Q: The target is a TFIIS N-terminal domain-containing protein from Paniceae.

Target sequence: MAADHPLRRWKPFLAAFGVIDDAIEASSRLDISRDEFRRARCAIVERLCDTPDKDESDELCRGLDRAMVQSLLTLQVVPVAPSTLAKTELVPAVRALRKHECERVRALARDIVRGWRAAAEGDLVKVRAAADKLAQIVLPAERTLPPPRAAGGEQEAAGDGDEKSKMSKDRASGLRIHVL

Starting minibinder: GDDEERKEIAFEIFEFLKKKKRSSSNERLRREFEELARVVMARFRILEQLDDDDDDDDDDDDDDDD

Co-folded model of the target and the binder:
């Protein structure tokens, strides 16, 4: 019989607020605290639990809509690390918001999910390219045993000392991949 | 399923990286292959959580264009 409860349209999604707040705080280099957002949101939910009249309930639920829109907009601009996406409940929480009644919440959630998918797929392509370049680095021992010194050779210290041309390019390329 | 291709691509890259790490005698190269393998695993986990159906990406029930 909770069909008409003021929180009904938000109840399946309330946990997403905290998960998004945690992700924003974990991702910001500026030490951004979300505590004021948490307190304001908790006050809205507490008031809704006291079963206010219909007009106040509708306005409070629209306040939650606005709070989620702001949280999703912030999430779009902070640099969420792939480890955060892989290890927390952030992805399923935002994915679920694609079914929310508020149109702006649905649209933002869809855009975020689409962006995360594209970024992960793009990173796999770049990792494969970086791996191929690293595999082209051949140690002197692997091209056959090094020629003897008596062979009159500049020994190519290519495995260890040939950093001036090939290694630096390949290593820079590889290092840039995992920055992605 | 429809994300089987994604799993195969990620798994191929992961196995390739582990093979190259194991066969490399250079410690620096081994660390680089290991780091790339970590990147692949994290991305695979993200894609697993995102994916049940590519149709979700085509949801166009946004009616705000006139």
């Amino acid at each position: 019989m909770a069909a008409d409860h003021p929180l009904r349209r938000w109840k399946p999604f309330l946990a997403a607020f905290g998960v998004i707040d945690d992700a924003i705080e974990a991702s910001s280099r500026l030490d951004i605290s979300r505590d004021e957002f948490r307190r304001a949101r908790c006050a809205i939910v507490e008031r809704l639990c006291d079963t206010p009249d219909k007009d106040e309930s509708d306005e409070l639920c629209r306040g939650l809509d606005r709070a989620m829109v702001q949280s999703l907009l912030t999430l779009q601009v902070v640099p969420v690390a792939p480890s955060t996406l892989a290890k927390t409940e952030l992805v399923p929480a935002v994915r679920a918001l694609r079914k929310h009644e508020c149109e702006r919440v649905r649209a933002l959630a869809r855009d975020i999910v689409r962006g995360w998918r594209a970024a992960a797929e793009g990173d796999l392509v770049k990792v494969r390219a970086a791996a191929d370049k690293l595999a082209q680095i051949v140690l002197p021992a692997e091209r056959t045993l090094p020629p003897p010194r008596a062979a009159g050779g500049e020994q190519e210290a290519a495995g260890d000392g040939d950093e001036k041309s090939k290694m630096s390019k390949d290593r820079a390329s590889g290092l840039r991949i995992h920055v992605l | 399923g429809d994300d089987e291709e994604r799993k195969e691509i990620a798994f191929e890259i992961f196995e390739f990286l582990k093979k190259k790490k194991r066969s490399s005698s250079n410690e620096r190269l081994r660390r680089e292959f290991e780091e790339l393998a970590r990147v692949v695993m994290a991305r695979f986990r993200i894609l697993e959580q995102l994916d049940d159906d590519d149709d979700d990406d085509d949801d166009d029930d946004d009616d705000d264009d006139d």

A: Every structure and binding outcome here is computed, and none comes from measurement.

Q: What does E35H/F44Y/D62I do to the binder? Its E35, in helix 2, rests against target H178, while F44 in that helix and D62 in the acidic tail make no lasting contact.

A: The mutant is predicted to strengthen binding and becomes the reference, the design on which further mutations are made and against which they are judged. The binder shifts, but none of the new residues touches the target consistently, so the contacts don't explain the gain.

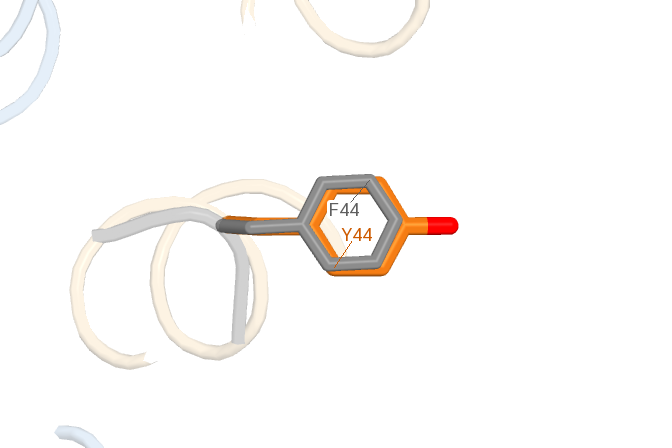
F44Y, with no target residue near enough to draw; close-ups show the old side chain in gray, the new in orange and target residues in blue. Only one of the repeated predictions is pictured each time, with dashes for its possible hydrogen bonds; the discussion ignores those that don't recur across predictions.

Q: What about L50E? L50, in helix 2, nestles among target V91, V113, W116 and R117, and its backbone hydrogen-bonds to R117.

A: The calculation strongly disfavors it and cannot place the binder reliably. The likely cause is the cost of burying a charged carboxylate in a largely hydrophobic pocket.

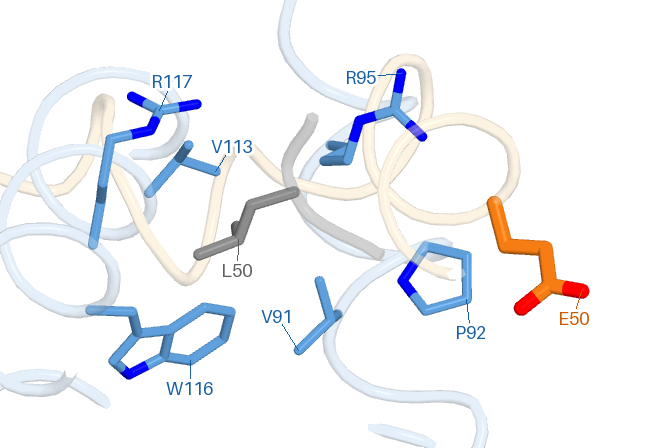
L50E overlaid on the reference pose, with target V91, V113, W116 and R117.

Q: And R43M/D55Q? R43, in helix 2, lies against target P82, A120, D123 and L124 and forms a salt bridge with D123. The tail's D55 grazes target R95, R98 and K99.

A: The pair is predicted to weaken binding and is dropped. M43 keeps the same neighbors without the salt bridge, and Q55 has no stable partner. As the binder shifts, its L47 loses target R117 and its L50 loses target V113. The missing charge pair may be responsible, though D55Q could contribute.

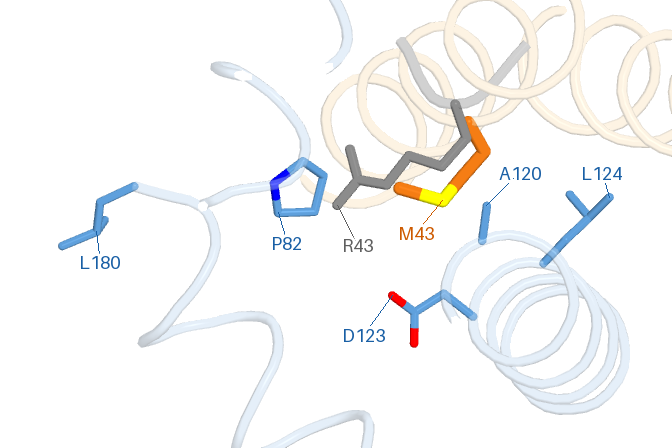
R43M beside target P82, A120, D123 and L124.

Q: How does R28A/R43E/D57N fare? R43 has that bridge to target D123, whereas R28 in helix 2 and D57 in the tail have no regular partners.

A: It is predicted to be deleterious, so the reference stays. E43 occupies the same patch but puts a negative charge beside target D123, and binder L50 again loses target V113. Both replacements at 43 keep the local packing, which suggests that arginine's positive charge matters.

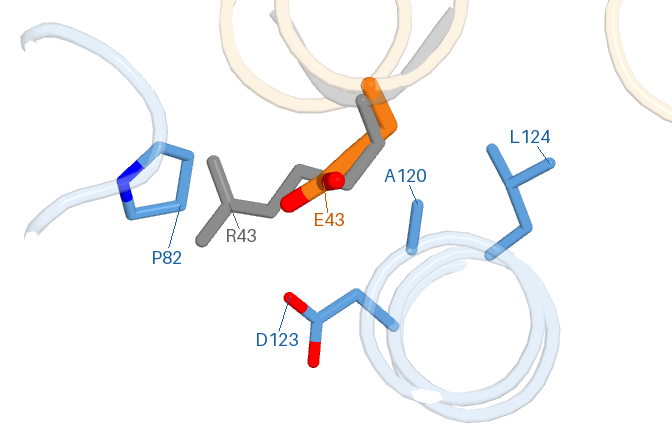
R43E with target P82, A120, D123 and L124, the old binder overlaid on the new pose.

Q: What happens with V39I/L47Q/D55P? In helix 2, V39 touches target V127, and L47 touches target R117, A120 and E121. D55 skims target R95, R98 and K99.

A: Binding is predicted to diminish sharply, and no dependable pose emerges. A polar glutamine may suit L47's packed site poorly, but the effects of the three mutations can't be separated.

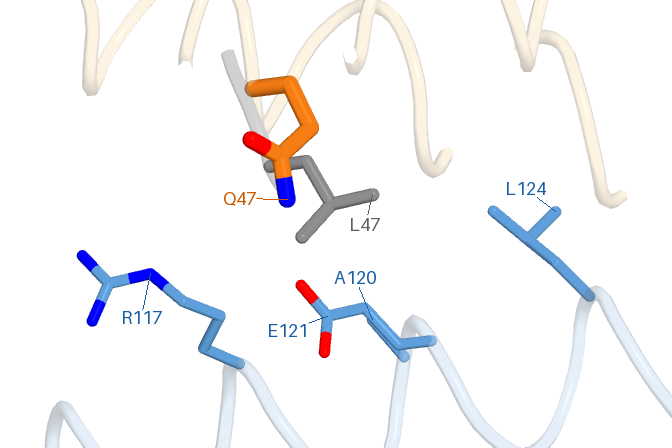
L47Q overlaid on the reference pose, with target R117, A120, E121 and L124.

Q: And E12R/Q49P/D56G? E12 in helix 1 brushes target R128, and D56 in the tail brushes target K99. Q49, in helix 2, hydrogen-bonds to the target backbone at L85 and A86, touches V91, and bonds to R95 through its own backbone.

A: This mutant is heavily disfavored by the calculation, which leaves its placement uncertain. Proline is the natural suspect, since it lacks glutamine's hydrogen-bonding amide and tends to break helices.

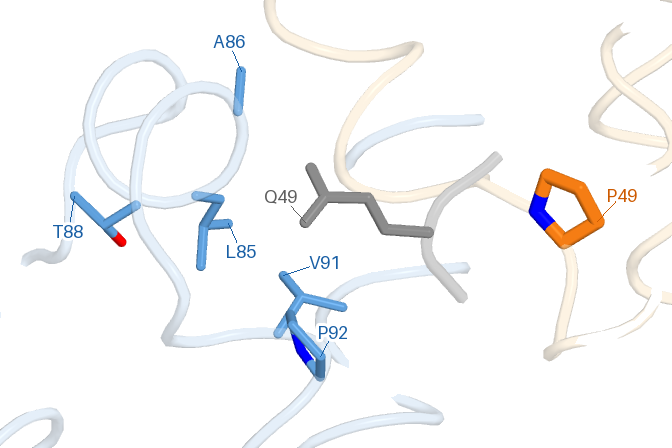
Q49P overlaid on the reference pose, with target L85, A86, T88 and V91.

Q: What of R6K/L29I/I46V? R6, in helix 1, forms a salt bridge with target E121 and lies against the like-charged R117. In helix 2, L29 meets target L134 and V138, and I46 meets target P82, L85 and A86.

A: Together they are predicted to weaken binding greatly, with no convincing complex. Each keeps its chemical class, so reach and shape probably matter somewhere in the set. Valine, for instance, may be too small for I46's site.

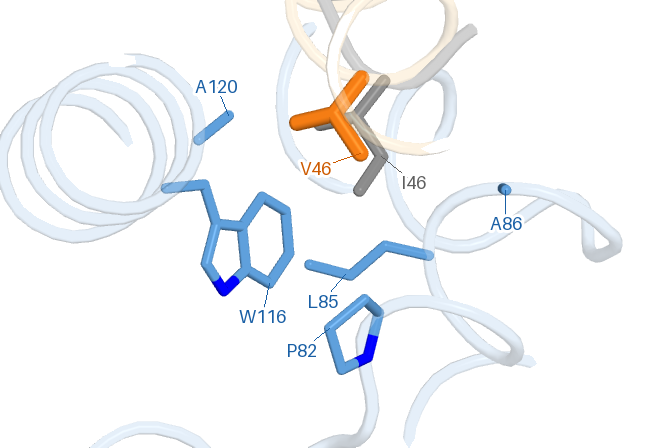
I46V overlaid on the reference pose, with target P82, L85 and A86.

Q: How about F16K/F33L? F16 in helix 1 leans on target R128 and A131, and F33 in helix 2 covers target A131, L134 and A135.

A: They are predicted to be highly deleterious, and the binder finds no clear position. Lysine would bring a positive charge near target R128, and leucine would cover less of the nonpolar surface. Either could account for the loss.

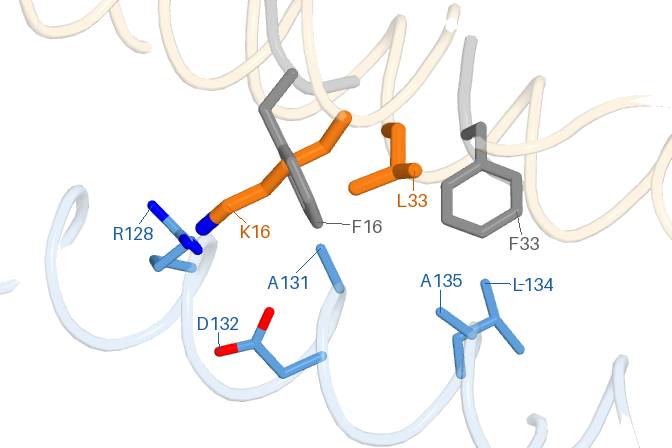
F16K/F33L overlaid on the reference pose, with target R128, A131, L134 and A135.

Q: And R6H/F33M/Q49T? R6 pairs with target E121, F33 covers the patch around target L134, and Q49 bonds to the target backbone at L85 and A86.

A: The calculation strongly disfavors these too, giving no trustworthy pose. Histidine is mostly uncharged, methionine lacks a ring and threonine has less reach than glutamine, so any of the three contacts might suffer.

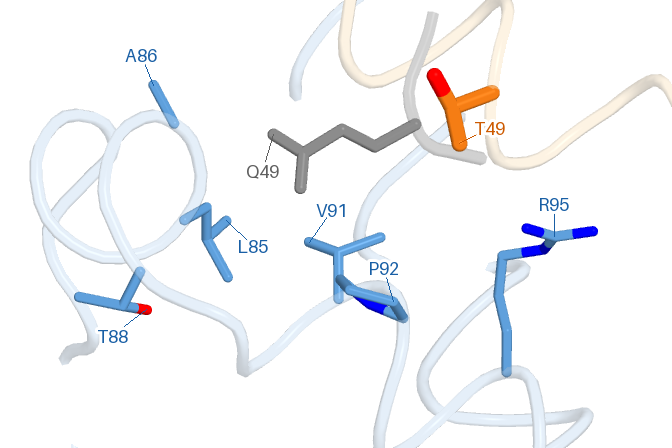
Q49T overlaid on the reference pose, with target L85, A86, V91 and R95.

Q: What does F33V/L50W do? F33 contacts target A131, L134 and A135, and L50 sits in the pocket of target V91, V113, W116 and R117.

A: It is predicted to diminish binding severely, and the arrangement of the complex is unresolved. Tryptophan may overfill the pocket, valine may leave a gap at 33, or both.

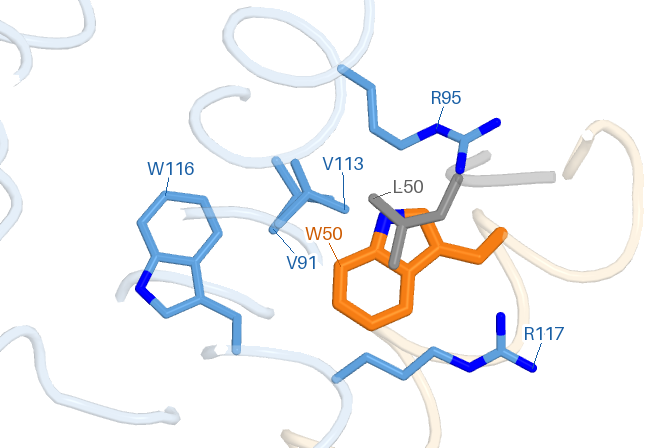
L50W with target V91, R95, V113, W116 and R117.

Q: What about D56G alone? That tail aspartate has only a glancing contact with target K99.

A: It is predicted to be neutral and isn't kept. G56 has no persistent contact, and binder K20 loses target A135 as the pose moves. This suggests that the loss with E12R/Q49P/D56G comes mainly from one or both of the other mutations.

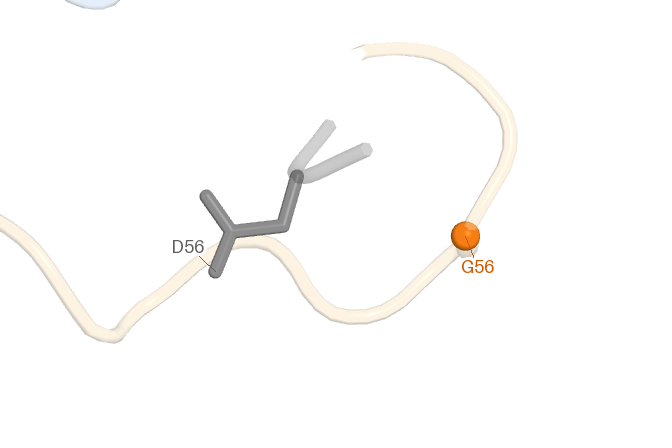
D56G, the old binder overlaid on the new pose, with no target residue near enough to draw.

Q: And F16Y? The phenylalanine lies against target R128 and A131.

A: This mutation is predicted to boost binding and joins the reference. Y16 keeps both contacts and adds a hydrogen bond to target D132. The pose shifts, costing binder I13 its contact with target R128 and binder L50 its backbone bond to target R117. The gain probably comes from the hydroxyl reaching a polar partner while the ring stays packed.

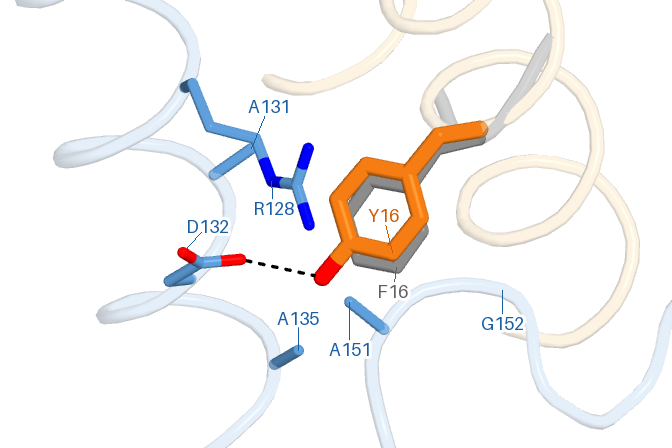
F16Y with target R128, A131, D132 and A135, the old binder overlaid on the new pose.

Q: What comes of Y16F/R38F/R45S? Y16 touches target R128 and A131 and bonds to D132. In helix 2, R38 has no fixed partner and R45 rests on target A86.

A: The mutant is predicted to be very deleterious, so Y16 stays. F16 retains only target A131, F38 finds no partner, and S45 hardly reaches target A86. Binder I13, L17 and L47 gain contacts with target R128, A131 and E121, respectively, without making up the loss. Removing the hydroxyl likely hurts, and the arginine replacements may add to that.

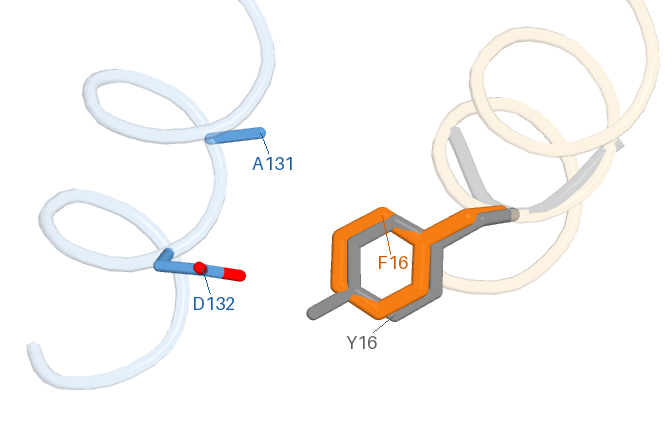
Y16F with target A131 and D132, the old binder overlaid on the new pose.

Q: How does I9F/M41E do? I9, in helix 1, makes no sustained contact, and M41, in helix 2, touches target M167.

A: It is favored by the calculation and becomes the reference. F9 reaches target L124 and V125, E41 has no lasting contact, and binder I13 regains target R128 in the shifted pose. The larger ring plausibly extends the hydrophobic interface, though neither mutation is tested alone.

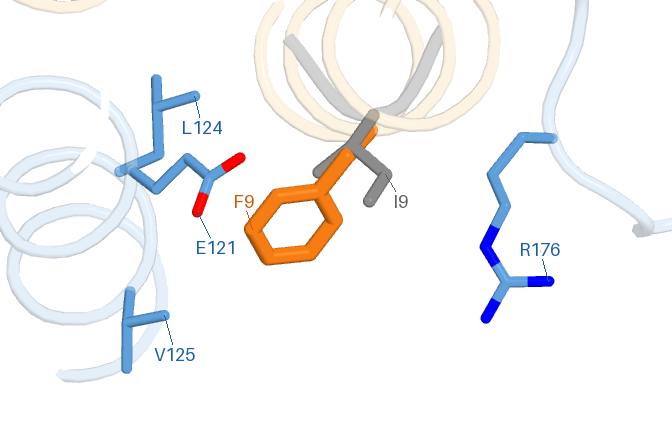
I9F with target E121, L124 and V125, the old binder overlaid on the new pose.

Q: And K18E/A42T/L50I? K18 in helix 1 has no consistent partner, A42 in helix 2 just reaches target A86, and L50 contacts target V91, V113, W116 and R117.

A: The set is predicted to be neutral, leaving the reference unchanged. I50 keeps all but target V91, T42 meets target P82, and E18 stays unengaged. Binder Y44 gains target M167, while binder Q49 loses its bond to target A86. The pocket seems to tolerate an aliphatic residue of leucine's size, although gains and losses may be cancelling.

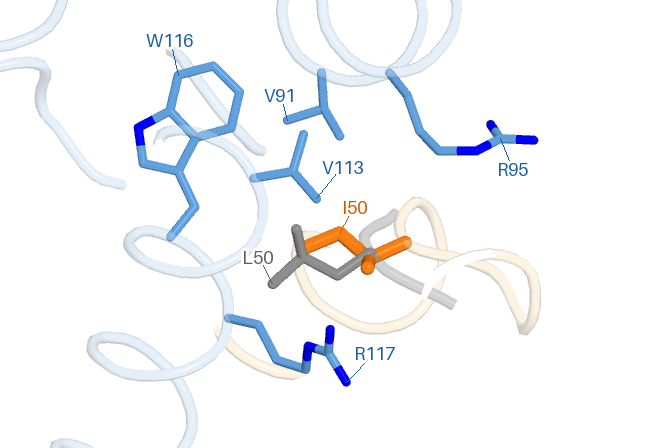
L50I with target V91, V113, W116 and R117, the old binder overlaid on the new pose.

Q: What about F11Y/F33V/V40L? F11, in helix 1, has no stable contact. In helix 2, F33 touches target A131 and L134, and V40 touches target L124 and V127.

A: Binding is predicted to weaken drastically, with no reliable pose. Every mutant replacing F33 fares very poorly, which hints that its ring is needed, but each carries other mutations. Here L40 might also crowd the interface.

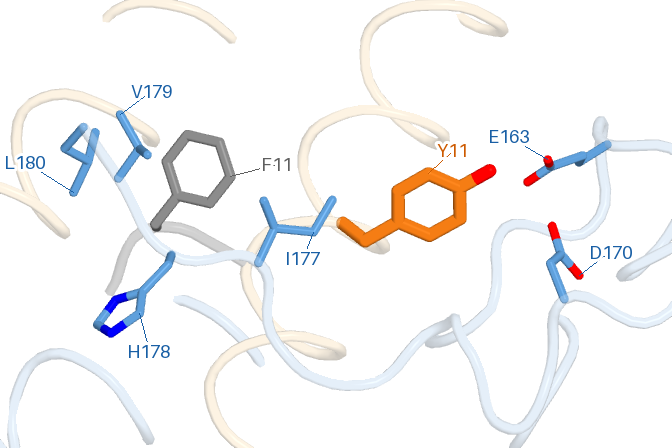
F11Y overlaid on the reference pose, with target E163, D170, I177, H178, V179 and L180.

Q: Which design comes out best overall?

A: The reference carrying I9F/F16Y/E35H/M41E/F44Y/D62I. The calculation favors it far above the start and models its interface with confidence.

Final sequence: GDDEERKEFAFEIFEYLKKKKRSSSNERLRREFEHLARVVEARYRILEQLDDDDDDDDDDDIDDDD

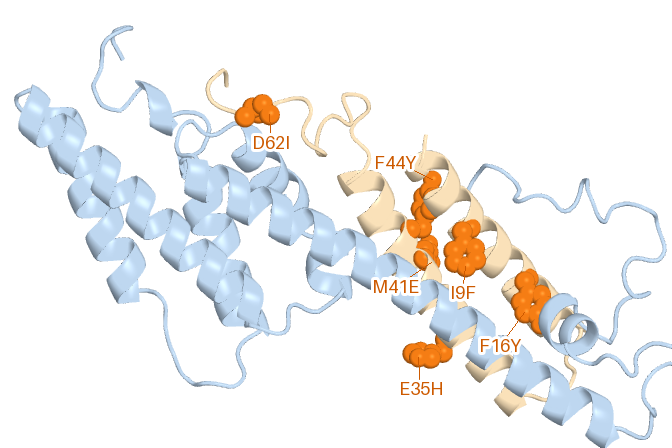
The whole final complex, with the target pale blue, the binder pale orange and side chains that differ from the start as orange spheres.

Q: What does this target want from a binder?

A: The predictions favor a nonpolar face along the target helix from L124 to V138, supplied by binder F9, A10, I13, L29, F33, L36, V39 and V40, apparently with rings at 9 and 33. Tyrosine at binder position 16, which packs while bonding to target D132, is the one gain traced to a single mutation.

Further along helix 2, they favor arginine at 43 opposite target D123, hydrophobic residues at 46 and 47, glutamine at 49 for the target backbone at L85 and A86, and leucine or perhaps isoleucine at 50. In helix 1, R6 pairs with target E121. Most of these preferences are inferred from combined mutations. The binder's acidic tail forms modelled salt bridges with target R95, R98, K99, R114 and R117, though D56 appears dispensable in an earlier reference.

The predictions argue most directly against a negative charge at binder position 50. Less certainly, they disfavor great bulk there, a neutral or acidic residue at 43, a polar one at 47, proline or a short side chain at 49, lysine at 16, and loss of the ring at 33.